A binder for this site on aspartate kinase from Bacteroidota had to satisfy several kinds of chemistry at once. The edge of a β-strand offered backbone hydrogen bonds, which demand close alignment, while the helices beside it mixed aromatic and aliphatic side chains with charged ones. A miniprotein of 64 residues had to meet both surfaces with one small fold. All the structures and binding effects described here were predicted by computation, and none was measured in a laboratory.

The target sequence was: MITIPQAVETIIKEQPFISEALAEGLINVSALARKIKPDIEKILMKEIKHGAIVMALNRLNPQVEISLNRGIDKMISMLGDIIVRSDLSDYTYKNSDTLIQCHSKVFEMIAPHQDTFYTLVRGVHESNLVISSLHTNLVDEYFTHEVLHLKKENLSAITLKLHESNTQVPGFYYYILKAIAWEGINIAEVISTSYEFTVLVNDEDVDRAFSVLNKLRKKK

The starting binder was: GFSFRLDYPSDDPEEYYDFLSGLLREAIATRDDPNQSPEARQDSQNMIDILLAVLIRVIYRITQ

In the starting model, binder residues Phe2 to Asp7 ran along the target strand from Ala188 to Ser192. The binder's second helix lay across target Tyr174, Leu177 and Trp182, and its first helix added salt bridges. Each mutant was made from the best design so far, called the incumbent, and compared with it.

There was reason to expect that changing isoleucine 56 to glutamate made binding much stronger. On the binder's second helix, Ile56 had rested against target Phe17, Ile18, Tyr174 and Trp182. Glu56 still touched Trp182, but it also formed a hydrogen bond with Tyr174 and a salt bridge with target Lys178. A patch that looked hydrophobic thus held polar partners that isoleucine could not use, which probably explained much of the gain. The whole binder also shifted, bringing its Phe2 against target Tyr173 and moving its Ile28 from target Glu14 to Glu20. This mutant became the incumbent.

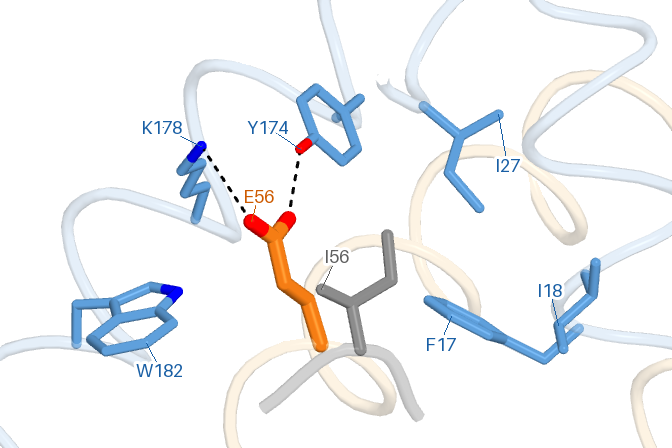
Isoleucine 56 to glutamate, with the old side chain in gray, the new one in orange, and target residues including Phe17, Tyr174, Lys178 and Trp182 in blue. Dashes in these pictures mark polar contacts in a single prediction; the text counts only contacts that most of the models share.

What happened to predicted binding on changing leucine 55 to aspartate was that it fell sharply. Leu55, also on the second helix, had lain against the ring of target Phe17. With aspartate there, the binder could not be placed reliably on the target, so no new contacts could be read. A short, charged side chain is costly to strip of water and gains little from an aromatic face, a plausible reason for the loss. Leu55 stayed.

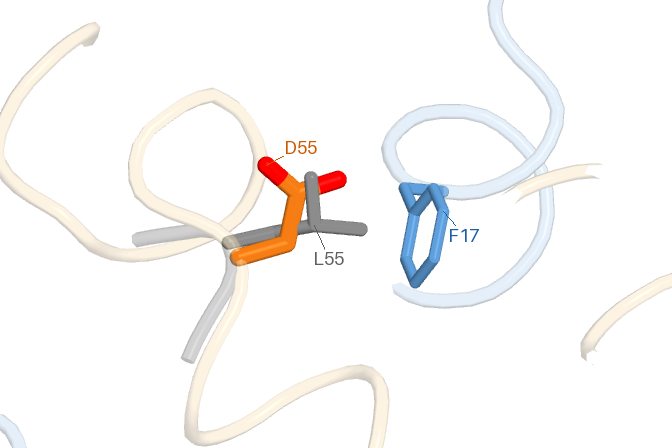
Leucine 55 to aspartate, shown with target Phe17.

The complex with a binder bearing leucine 6 to phenylalanine was predicted to be far looser than the incumbent's. Leu6, in the loop after the binder's strand, had touched target Ile187 and made a backbone hydrogen bond with Ala188. Phe6 kept both and also reached target Leu177 and Val190. However, binder Asp7 lost its backbone hydrogen bond and packing with Ala188, and binder Phe2 left target Tyr173. The larger ring may have disturbed the strand pairing at a cost that its added contacts could not repay. The edit was dropped.

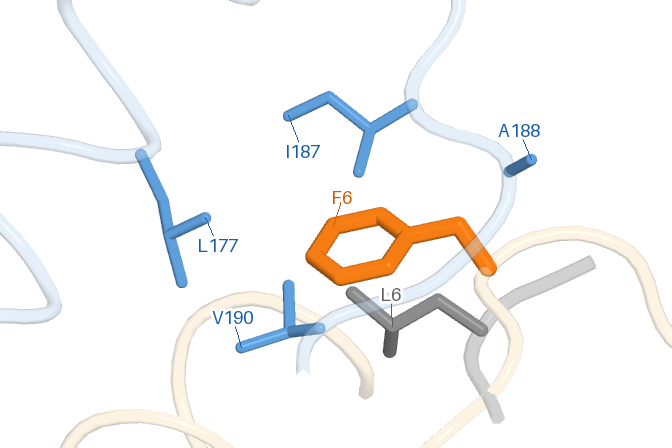
Leucine 6 to phenylalanine, shown with target Leu177, Ile187, Ala188 and Val190.

Changing leucine 6 to isoleucine could be expected to make binding weaker. Ile6 preserved the contact with target Ile187 and the backbone bond to Ala188. Elsewhere, binder Ile50 lost touch with target Phe197, while binder Arg5 and Thr63 picked up contacts. These changes did not clearly explain the result. Since both hydrophobic replacements fared worse, the position seemed to depend on the particular shape of leucine, which was retained.

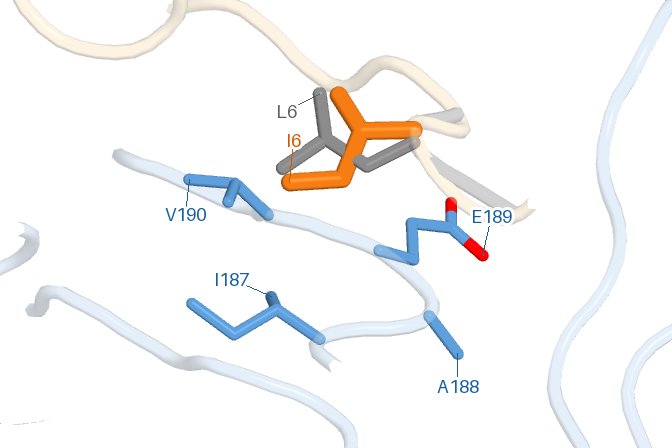
Leucine 6 to isoleucine, shown with target Ile187, Ala188, Glu189 and Val190.

With glutamate 56 changed to alanine, computed binding went down. Ala56 touched only target Phe17, giving up the hydrogen bond to Tyr174, the salt bridge to Lys178 and the contact with Trp182. A new salt bridge between binder Arg5 and target Asp90 did not compensate. The comparison suggested that glutamate contributed through its own interactions, beyond any benefit from removing the branched isoleucine. The incumbent kept Glu56.

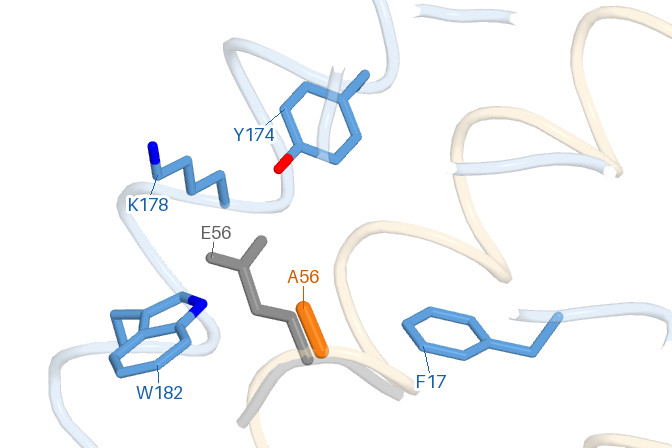
Glutamate 56 to alanine, shown with target Phe17, Tyr174, Lys178 and Trp182.

The mutant carrying arginine 5 to tyrosine was predicted to form a much looser complex than the incumbent. From the binder's strand, Arg5 had made a hydrogen bond to target Thr92 and a salt bridge to Glu126. The tyrosine mutant yielded no trustworthy arrangement of the two proteins. Tyrosine can form hydrogen bonds, but it lacks the charge and flexible reach of arginine, and either may have mattered on this face of the target's sheet. Arg5 remained.

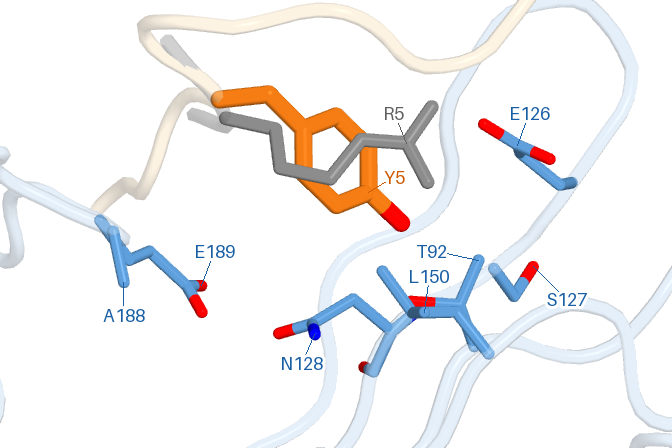
Arginine 5 to tyrosine, shown with target residues including Thr92, Glu126, Asn128 and Glu189.

There were grounds to expect weaker binding from changing isoleucine 59 to lysine. In the incumbent, Ile59 sat late in the second helix against target Phe17, whereas Lys59 found no lasting partner. Binder Ile28 and Arg31 also lost their hold on target Glu20, and binder Gln45 lost its hydrogen bond to target Glu24. The charged lysine probably preferred water to the aromatic ring, leaving that surface less well covered. The incumbent was unchanged.

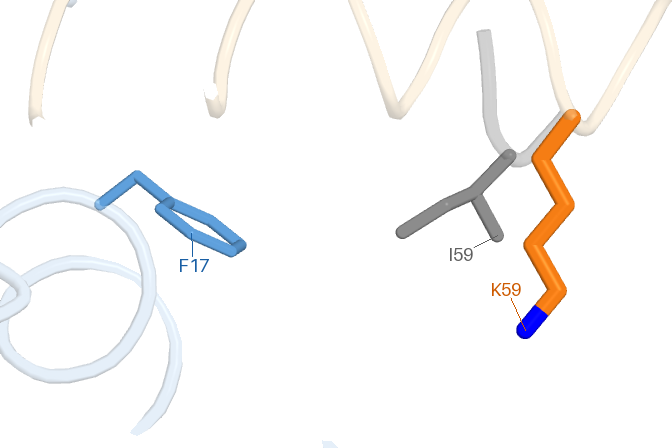
Isoleucine 59 to lysine, shown with target Phe17.

What happened to modelled binding with glutamine 45 to serine was that it stayed about where it was. Gln45, early in the second helix, had formed a hydrogen bond with target Glu24, and the shorter serine made no consistent contact. An exposed hydrogen bond is often worth little because water can replace it. Gains elsewhere, including a bond from binder Asn46 to the backbone of target Thr167, may also have offset the loss. The edit was not carried forward.

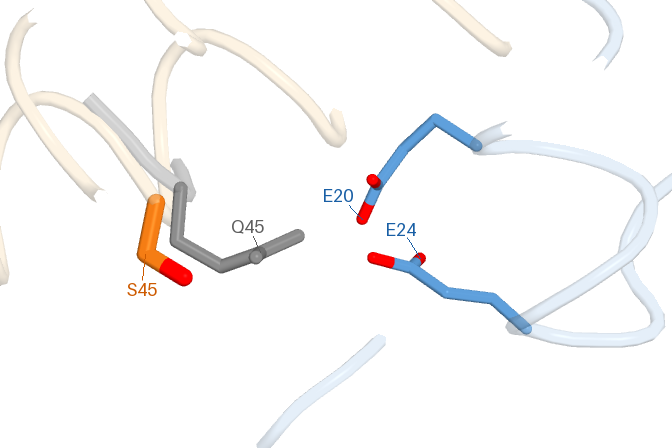
Glutamine 45 to serine, shown with target Glu20 and Glu24.

The complex bearing arginine 25 to valine was predicted to be about as tight as the incumbent's. Both side chains, on the binder's first helix, leaned on target Pro16. In this pose the arginine apparently served mainly as a nonpolar surface, which valine could supply as well. With no advantage to the change, Arg25 stayed.

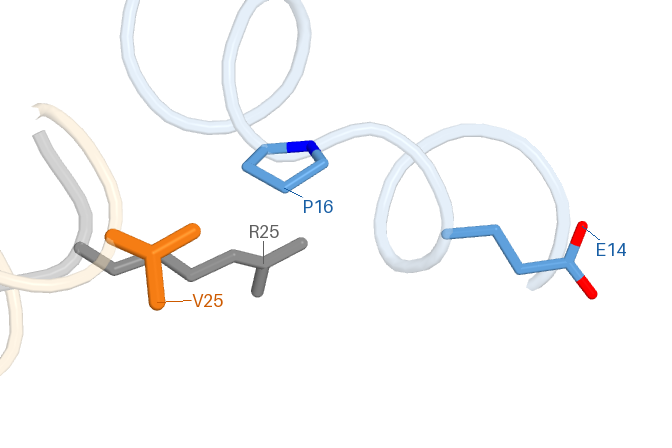
Arginine 25 to valine, shown with target Glu14 and Pro16.

There was reason to expect that isoleucine 59 to tryptophan strengthened binding. Where isoleucine had touched only target Phe17, the broad indole ring spanned both Phe17 and Leu32. Binder Tyr17 and Asn46 gained hydrogen bonds to target Gln15 and the Thr167 backbone, respectively. Target Glu24 lost its bond with binder Gln45 but was also no longer close to the like charge of binder Asp49. Taken with the lysine result, this suggested that position 59 rewarded wider hydrophobic coverage. The mutant, carrying Glu56 and Trp59, became the incumbent.

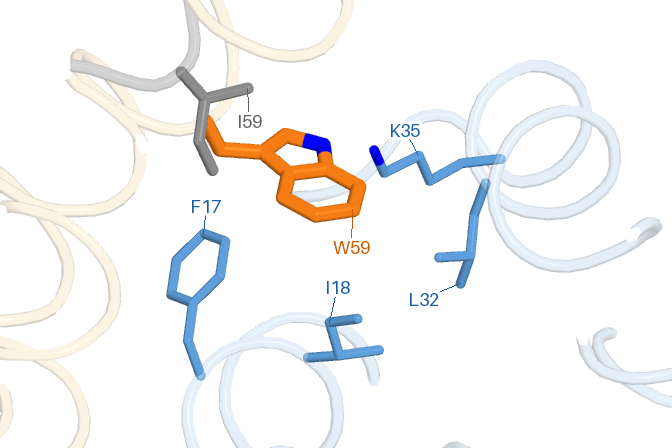
Isoleucine 59 to tryptophan, shown with target Phe17, Ile18, Leu32 and Lys35.

On changing phenylalanine 2 to tyrosine, predicted binding declined. Phe2, near the start of the binder's strand, had paired its backbone with target Ser192 and nestled against both Ser192 and Tyr173. Tyr2 kept the Ser192 interactions but lost Tyr173, and binder Asn46 lost its bond to the backbone of target Thr167. The added hydroxyl may have been hard to accommodate there, displacing the ring. Phe2 was kept.

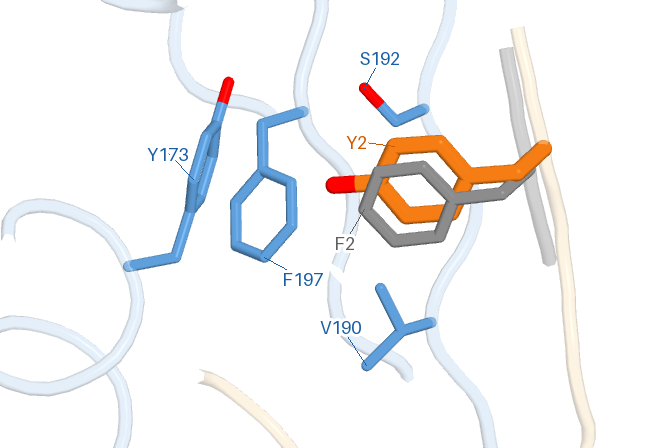
Phenylalanine 2 to tyrosine, shown with target Tyr173, Val190, Ser192 and Phe197.

A binder bearing asparagine 46 to methionine was computed to form a looser complex than the incumbent. On the second helix, Asn46 had touched target Tyr173 while hydrogen bonding to the backbone of Thr167. Methionine maintained the Tyr173 contact but had no amide with which to make that bond. Contacts along the binder's strand changed too, with Phe2 leaving target Tyr173 and Phe4 no longer packing against target Val190. A compact polar residue seemed the better fit, and Asn46 remained.

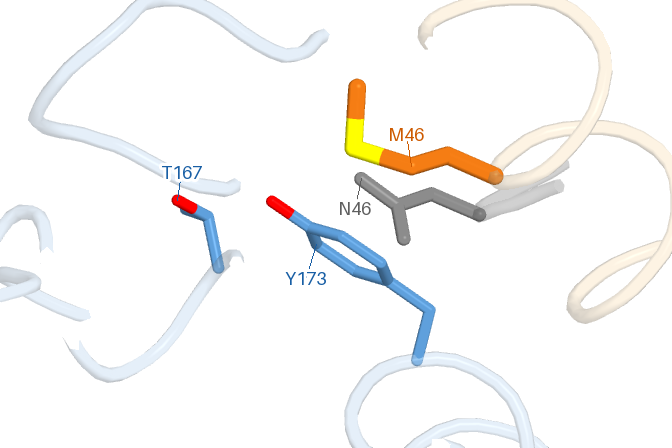
Asparagine 46 to methionine, shown with target Thr167 and Tyr173.

Changing aspartate 49 to glutamate could be expected to make binding stronger. Asp49, midway along the second helix, had simply rested against target Tyr174. Glu49 formed hydrogen bonds to the backbone of target Gly171, Phe172, Tyr173 and Tyr174, and fitted against Leu68, Gly171 and both tyrosines. A target helix begins at this point, and the first turn of a helix exposes backbone NH groups that suit a negative charge. The extra methylene apparently let the same carboxylate reach far enough to cap that turn. Glu49 joined Glu56 and Trp59 in the new incumbent.

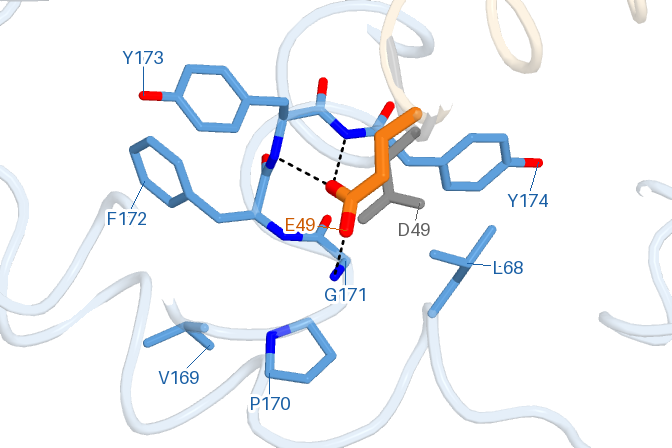
Aspartate 49 to glutamate, shown with target residues including Leu68, Gly171, Phe172, Tyr173 and Tyr174.

With leucine 24 changed to methionine, predicted binding held roughly steady. Leu24, on the first helix, had covered target Pro16 and Phe17. Met24 covered both and extended to target Glu20, while binder Leu52 gained a contact with target Ala21. Either side chain seemed adequate for this hydrophobic patch, and the extra contacts brought no evident benefit. The incumbent kept Leu24.

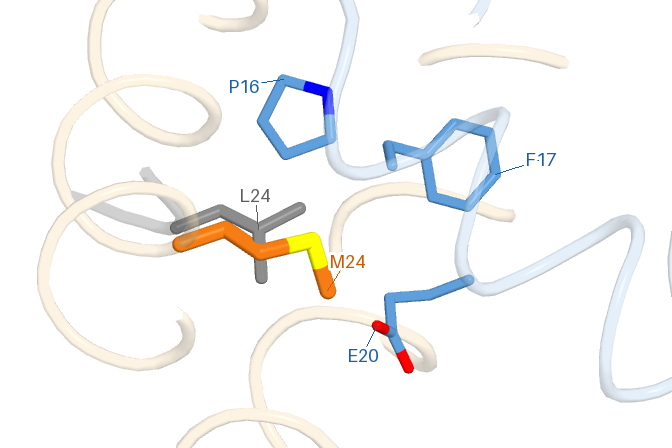
Leucine 24 to methionine, shown with target Pro16, Phe17 and Glu20.

The complex bearing glutamate 56 to alanine, this time alongside Glu49 and Trp59, was predicted to be looser than the incumbent's. Alanine retained the contact with target Phe17 but lost those with Tyr174, Lys178 and Trp182, and binder Phe4 stopped packing against target Val190. The edits on either side of position 56 had evidently not made its polar interactions redundant. Glu56 stayed.

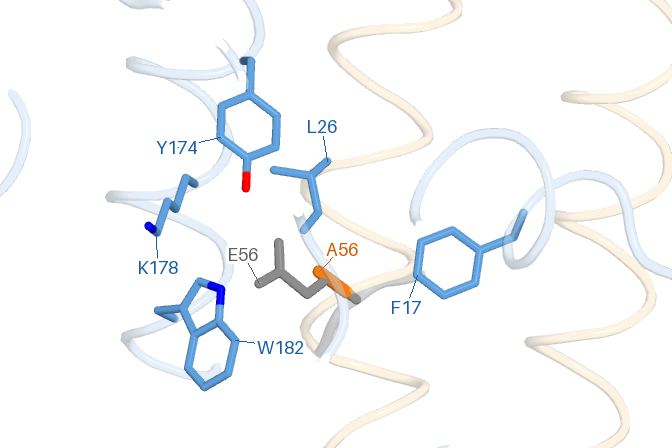
Glutamate 56 to alanine, shown with target Phe17, Leu26, Tyr174, Lys178 and Trp182.

The best design overall combined isoleucine 56 to glutamate, isoleucine 59 to tryptophan and aspartate 49 to glutamate. It was predicted to bind far better than the starting binder, and its interface was modelled with confidence.

Its sequence was: GFSFRLDYPSDDPEEYYDFLSGLLREAIATRDDPNQSPEARQDSQNMIEILLAVLERVWYRITQ

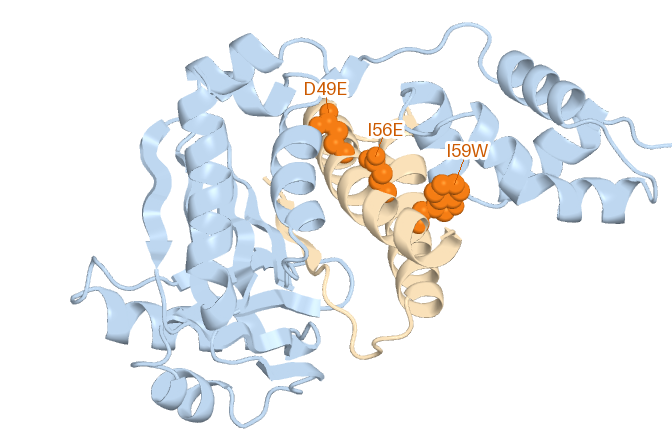
The whole final complex, with the target in pale blue, the binder in pale orange and the side chains that differ from the start as orange spheres.

The predictions favored a binder whose second helix placed carboxylates where the target had specific partners for them. Position 49 called for the length of glutamate to reach the target backbone from Gly171 to Tyr174, and position 56 called for glutamate, over isoleucine or alanine, to engage target Tyr174 and Lys178. At position 46, asparagine with its bond to the backbone of target Thr167 was preferred to methionine. Around target Phe17 the preference was hydrophobic, with leucine at binder position 55 and tryptophan at 59, where the ring also covered target Leu32. Along the target's strand edge, the predictions favored intact backbone pairing with binder Phe2, Arg5 and Leu6 left in place.

The edits to avoid, on these predictions, were charged residues at 55 or 59, tyrosine at 2 or 5, and a bulkier or differently branched side chain at 6. Positions 24, 25 and 45 tolerated the replacements tried without gaining from them. Added contacts alone were a poor guide, and the favored side chains were those whose length, shape and charge matched the target groups directly opposite them.